# Changing a minibinder against ribosomal protein uL18

The target is uL18, a protein of the large ribosomal subunit. Its site is a set of strands and adjoining loops, with exposed aromatic and aliphatic side chains lying among polar and charged ones.

Target sequence: MRSAKLKFEKRKSRIRYKISKTSNRMRLSIFKSCRHIYAQIIDDSKSITIAAASTLDKKIKKIKKSHCNIENAIKVGKEIAKKADSAGIKEVVFDRGGYKYHGIIKALADAAREKIKF

The binder has 91 residues and meets this surface with two helices.

Starting sequence: GDEEVEEILESAIRFVRSMTAKRAAVILKSILRTIAREFGVVARLRSSEDGKALRLRVRSLKTGREIRPSIEFEESDPGPYTEVEFTPESQ

Predicted complex (target, then binder):
Amino acid sequence: MRSAKLKFEKRKSRIRYKISKTSNRMRLSIFKSCRHIYAQIIDDSKSITIAAASTLDKKIKKIKKSHCNIENAIKVGKEIAKKADSAGIKEVVFDRGGYKYHGIIKALADAAREKIKF
Amino acid sequence: GDEEVEEILESAIRFVRSMTAKRAAVILKSILRTIAREFGVVARLRSSEDGKALRLRVRSLKTGREIRPSIEFEESDPGPYTEVEFTPESQ
Repeated sequence: MRSAKLKFEKRKSRIRYKISKTSNRMRLSIFKSCRHIYAQIIDDSKSITIAAASTLDKKIKKIKKSHCNIENAIKVGKEIAKKADSAGIKEVVFDRGGYKYHGIIKALADAAREKIKF
Repeated sequence: GDEEVEEILESAIRFVRSMTAKRAAVILKSILRTIAREFGVVARLRSSEDGKALRLRVRSLKTGREIRPSIEFEESDPGPYTEVEFTPESQ
């Protein structure tokens, strides 16, 4: 992030801990099981989950055998992004764990990027 | 059902095994809260006394089936003590 405002700042410079807060970004963690996809936004400094979305939510349309597919990944991504926006979270670190960045994981991430930066 | 809950828990445990106990606990709490709500189970998460393990206890209110999985972590980064319980009414 830049600072050139100083004028306004003068240095404002301001509220300094804001400049260091890139190290305090929330984490978007993705987990999937055989049949389900689960996403969480975690505040590691407080050890809490700020928002969560998953194919376990009855509001997400159920598919008989498995909910672990591209269509539902998109739905989960949109839902977690909506919850993040409502919580005032604009930027996260993406934590895909050991999954590769394609298929279901990519679909969820691309959908979440509609409202969250990462 | 009970079988689906067990599958979710098994996969979740595999997912968090390579993490610290602190990080695993955060993820598991969220998953257990969701499972308790959606499947009608009582789910408990506890740290071992030395902080090197997390113990789960999940019991179905419908069937009475109970499982008690346990996860061991590396000693180098023990998590803070954790003890929480979720019921279908928990939020």

Every structure and every verdict on binding here comes from computational prediction, with nothing measured. Each design is compared with the baseline, the best design up to that point.

## Ser30Asn

Ser30Asn, in the binder's second helix, comes out about level in the prediction and is not kept. Serine hydrogen-bonds to target Tyr38 and lies against Tyr38, Gln40 and Thr49. Asparagine retains only the Gln40 contact, a loss that seems to cost little.

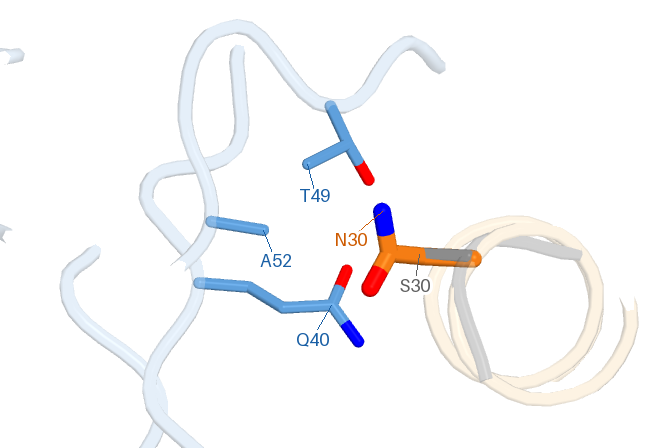
Ser30Asn near target Gln40, Thr49 and Ala52, with the old side chain gray, the new one orange and target residues blue. Here and below, any dashes link polar atoms that lie close in one sampled model; some don't hold up in repeat predictions, and the text doesn't count them.

## Ala12Phe

With Ala12Phe, in the first helix, the design comes out behind. Alanine rests on target Phe31. A second ring might crowd that spot, but the modelled complex is too uncertain to tell.

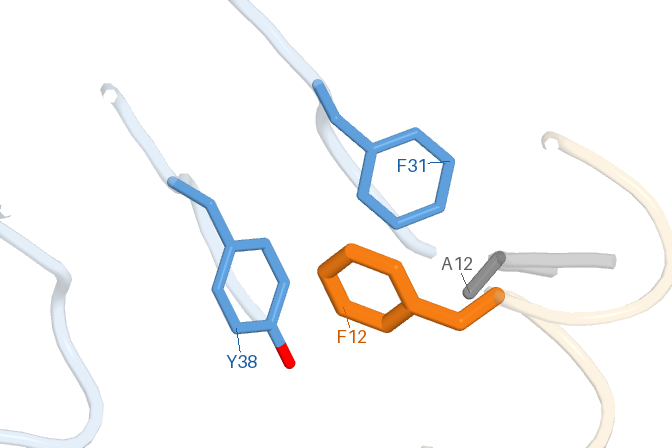
Ala12Phe beside target Phe31 and Tyr38.

## Ile8Met + Ser30Gln

Ile8Met + Ser30Gln falls behind in the prediction. In the baseline, binder Ile8 touches target His36 and Leu56, while binder Ser30 bonds to target Tyr38. The new binder cannot be placed reliably, and neither change can be singled out.

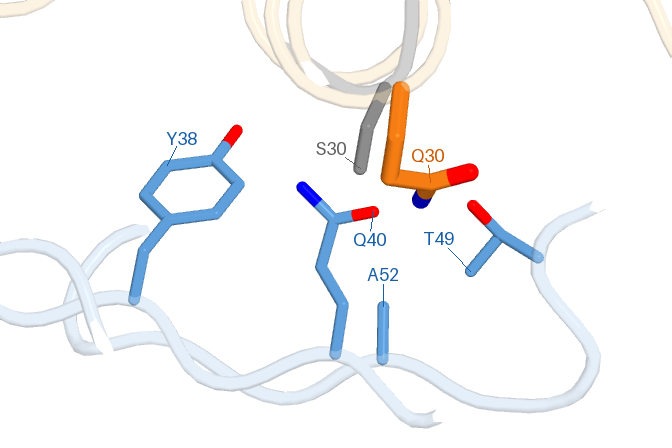
Ser30Gln among target Tyr38, Gln40, Thr49 and Ala52.

## Glu7Asp

Glu7Asp leaves the prediction about even, so the baseline stands. The shorter acid, on the first helix, trades a salt bridge with target Arg35 for contact with Cys34 in the same loop.

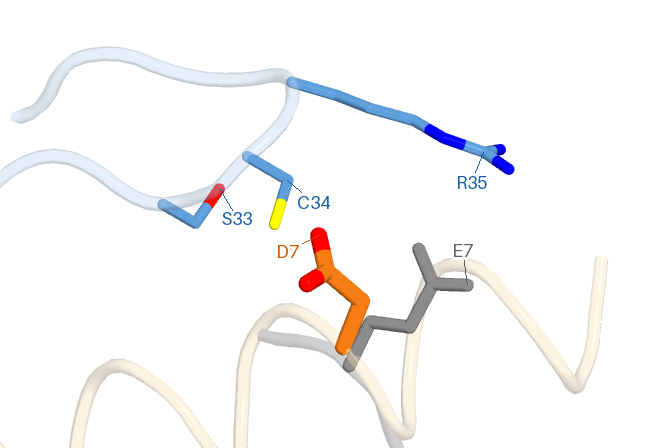
Glu7Asp next to target Ser33, Cys34 and Arg35.

## Val26Phe + Ile31Met

Val26Phe + Ile31Met comes out far behind. On the second helix, Val26 sits against target Ile42, Ser47 and Ile48, and binder Ile31 against target Phe31 and Tyr38. Bulkier or longer replacements may fit poorly, though no dependable structure shows which is responsible.

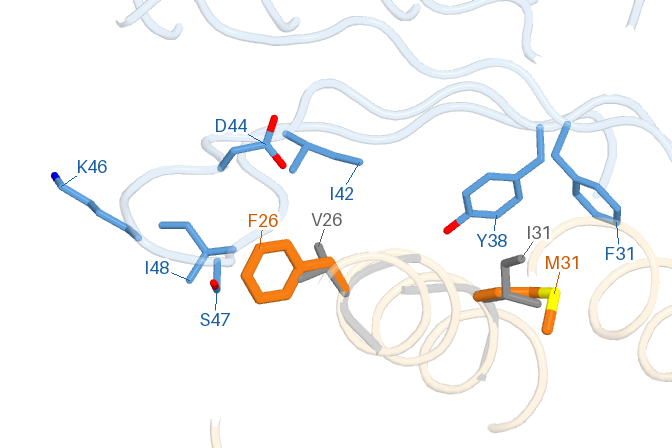
Val26Phe + Ile31Met overlaid on the earlier pose, with target Phe31, Tyr38, Ile42 and Ser47.

## Glu7Asp + Ile27Asp

Glu7Asp + Ile27Asp comes out ahead in the prediction and becomes the baseline. Ile27, on the second helix, offers only a backbone hydrogen bond to target Gln40. Aspartate keeps it and adds a salt bridge to target Arg27, a hydrogen bond to Ser29 and contact with Ile42. Binder Asp7 bonds to target Ser33 and the Cys34 backbone.

Since Glu7Asp alone is neutral, the gain points to Ile27Asp, probably because a carboxylate can pair with polar neighbours that a hydrocarbon cannot.

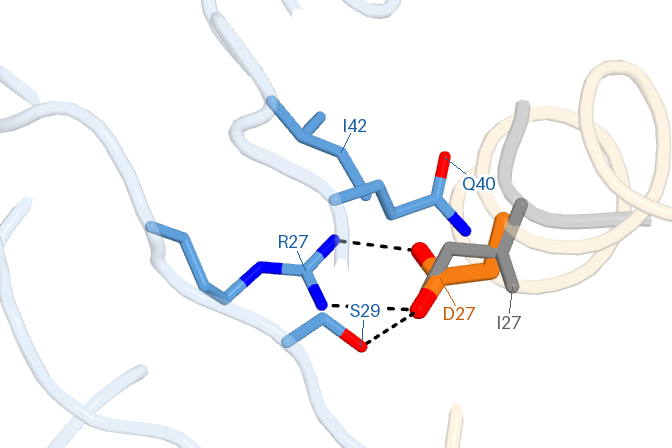
Ile27Asp facing target Arg27, Ser29, Gln40 and Ile42.

## Asp7Thr + Arg23Val

The prediction puts Asp7Thr + Arg23Val far behind. The changes remove the acid bonded to the target's Ser33 loop and a second-helix arginine that, despite lying near target Arg27, forms a salt bridge with Asp44. Either loss could matter, and the new arrangement is unresolved.

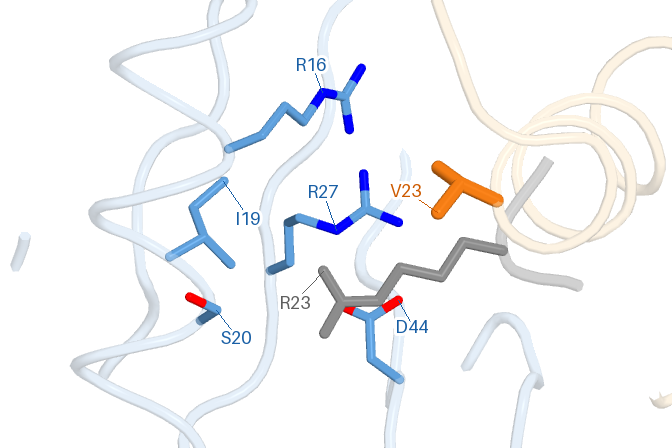
Arg23Val with target Arg16, Arg27 and Asp44.

## Arg14Glu + Ser18Glu + Asp27Tyr

Arg14Glu + Ser18Glu + Asp27Tyr lands far behind, without a trustworthy pose. In the baseline, binder Arg14 contacts target Phe8 and Lys12, and binder Ser18 bonds to target Arg16. Tyrosine also cannot reproduce the salt bridge of binder Asp27, but the effects are inseparable here.

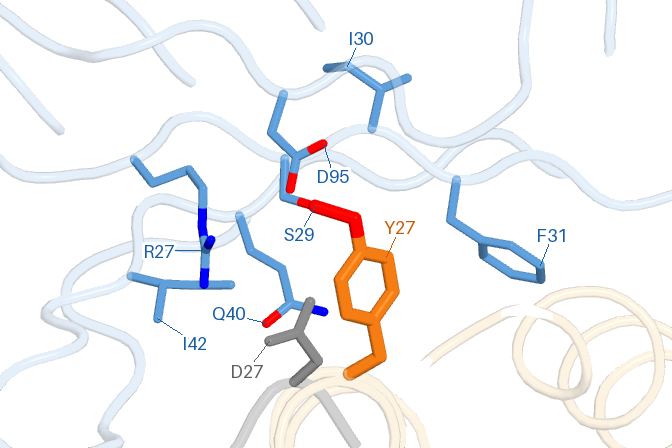
Asp27Tyr among target Arg27, Ser29, Phe31 and Gln40.

## Ala12Met + Val26Ile + Ser30Asn

Together, Ala12Met + Val26Ile + Ser30Asn come out ahead, and all are carried forward. Met12 lies on target Phe31, as alanine does. Ile26 keeps target Ile42 and Ser47 but loses Ile48, and Asn30 preserves serine's hydrogen bonds to target Tyr38.

Elsewhere, binder Ile8, Thr34 and Glu38 gain contact with target Phe31, Tyr38 and Leu56, respectively. Closer overall packing may explain the result, with no single change earning the credit.

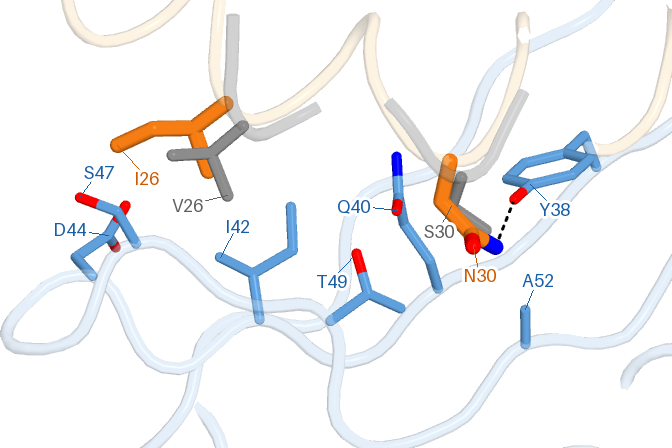
Val26Ile and Ser30Asn with target Tyr38, Ile42, Ser47 and Thr49.

## Asp27Thr

Asp27Thr roughly ties with the baseline and is set aside. Threonine replaces the salt bridge to target Arg27 with a hydrogen bond and loses the Ser29 bond. It also touches target Ile42 and removes a negative charge near Asp95, which may compensate.

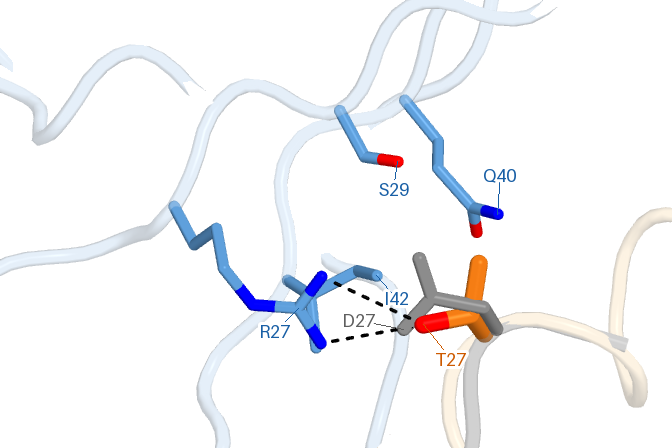
Asp27Thr beside target Arg27, Ser29, Gln40 and Ile42.

## Ser11Gly

Ser11Gly moves the design ahead in the prediction and joins the baseline. Serine, on the first helix, presses against target Phe31 and Ser33, whereas glycine only grazes that stretch. Meanwhile, binder Asp7 gains hydrogen bonds to target Ser33 and the Cys34 backbone. Glycine usually destabilizes a helix, but here the missing side chain may let it settle against the loop.

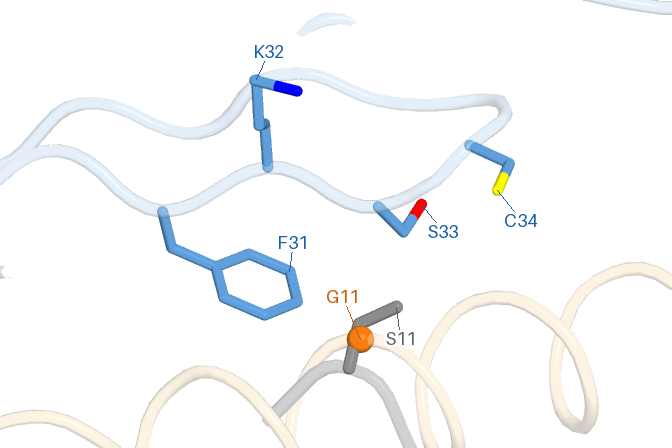
Ser11Gly alongside target Phe31, Lys32, Ser33 and Cys34.

## Ser18Thr

Ser18Thr comes out behind. This first-helix serine only brushes target Gly98, and threonine finds no lasting partner, so local contacts explain little. Farther away, binder Ile8 loses target Phe31.

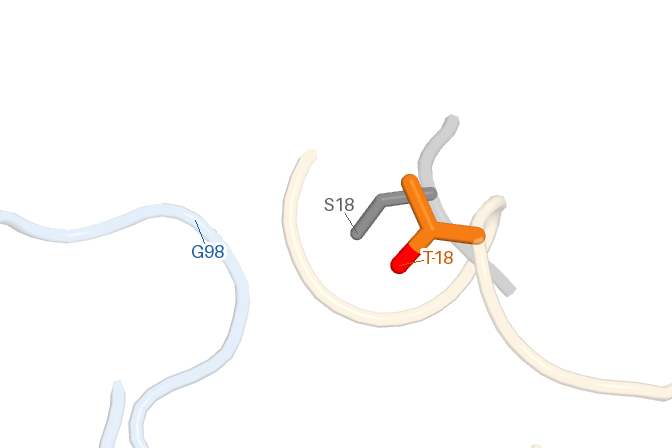
Ser18Thr near target Gly98.

## Asp27Val

With Asp27Val, the design drops far behind. The backbone bond to target Gln40 survives, but the links to Arg27 and Ser29 vanish, and binder Asn30 and Thr34 lose some contact with target Tyr38. Valine resembles the tolerated threonine in shape but lacks its hydroxyl, suggesting that a polar partner for target Arg27 matters.

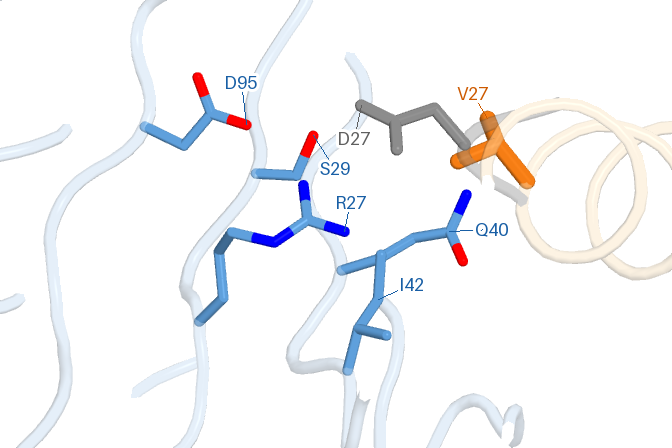
Asp27Val with target Arg27, Ser29, Gln40 and Asp95.

## Phe15Lys

Phe15Lys finishes about level and is not adopted. Phenylalanine, on the first helix, lies against target Phe31 and Tyr99. Lysine retains both contacts, forms a salt bridge with target Asp95 and bonds to Ser29 and the Ile30 and Asp95 backbones. However, the binder shifts and gives up other contacts with target Phe31 and Tyr38, perhaps cancelling the gains.

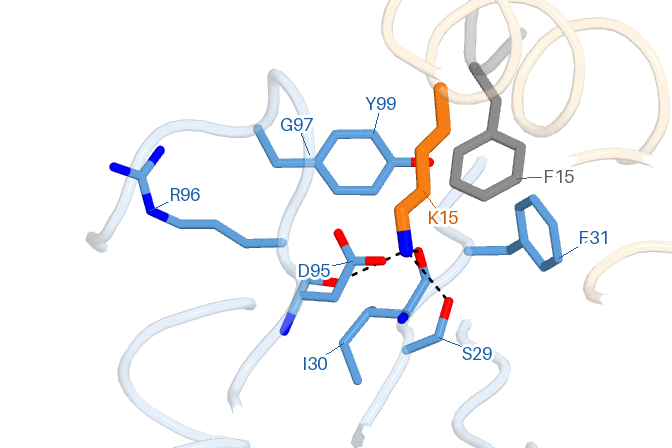
Phe15Lys among target Ser29, Phe31, Asp95 and Tyr99.

## Glu3Asp + Asp27Thr + Ile31Met

Glu3Asp + Asp27Thr + Ile31Met ends up behind in the prediction. Asp3, on the first helix, keeps the salt bridge to target Arg35, and Thr27 again hydrogen-bonds to target Arg27. Met31 still covers target Phe31 and Tyr38. Binder Glu38 loses target Lys58, but the contacts reveal no clear cause.

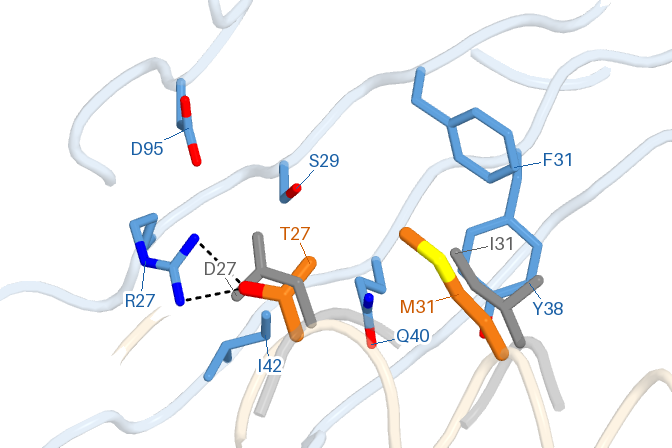
Asp27Thr and Ile31Met with target Arg27, Phe31, Tyr38 and Gln40.

## Ile26Leu + Asp27His

Ile26Leu + Asp27His comes out far behind. Leucine keeps isoleucine's contacts with target Ile42 and Ser47. Histidine bonds to target Gln40 and touches Ile42 but engages neither Arg27 nor Ser29, and contact with Tyr38 thins. The pattern resembles Asp27Val.

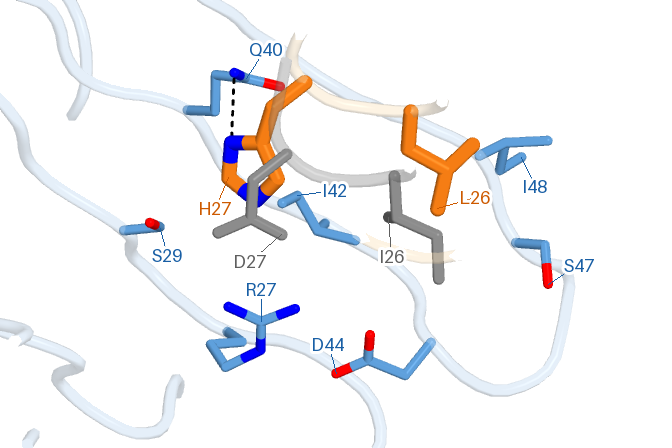
Ile26Leu + Asp27His near target Arg27, Gln40, Ile42 and Ser47.

## Ile26Leu

Ile26Leu alone is about even in the prediction, leaving the baseline in place. The binder shifts, yet leucine still meets target Ile42 and Ser47. This implicates histidine in the preceding loss.

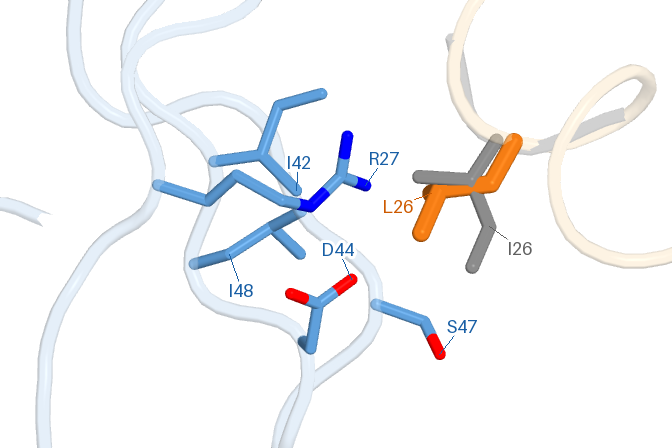
Ile26Leu beside target Ile42, Ser47 and Ile48.

## Glu7Asp + Ser11Gly + Ala12Met + Val26Ile + Ile27Asp + Ser30Asn

The best design carries these changes and comes out far ahead of the start in the prediction, with a confidently modelled interface.

Final sequence: GDEEVEDILEGMIRFVRSMTAKRAAIDLKNILRTIAREFGVVARLRSSEDGKALRLRVRSLKTGREIRPSIEFEESDPGPYTEVEFTPESQ

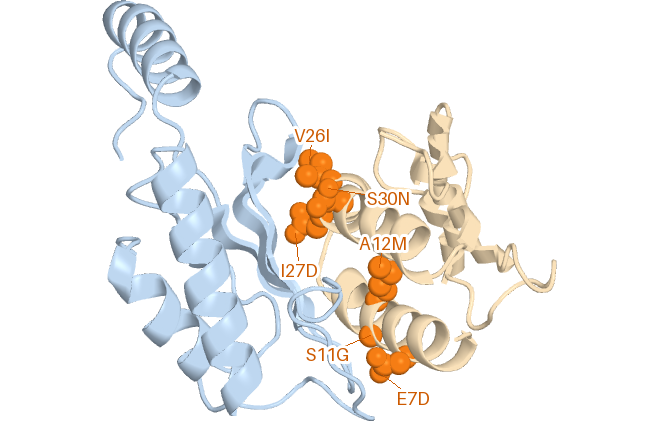
The final complex, with the target pale blue, the binder pale orange and side chains that differ from the start as orange spheres.

## What uL18 wants from a binder

The predictions favor hydrophobic cover for target Phe31, Tyr38 and Leu56, supplied by binder Ile8, Met12, Phe15, Ile31 and Phe39, although lysine is tolerated at position 15. Isoleucine or leucine at binder position 26 suits target Ile42, while binder Asn30 and Thr34 hydrogen-bond to target Tyr38.

At binder position 27, they favor a small polar side chain that engages target Arg27, either aspartate or threonine. On the first helix, the favored design has acids at positions 3, 4 and 7 facing the target loop from Ser33 to His36, with glycine at position 11.

They disfavor valine and probably histidine at binder position 27, phenylalanine at 12 and threonine at 18. Val26Phe, Ile31Met and Arg23Val also warrant caution, though they fall behind only in combinations that leave their own effects unknown.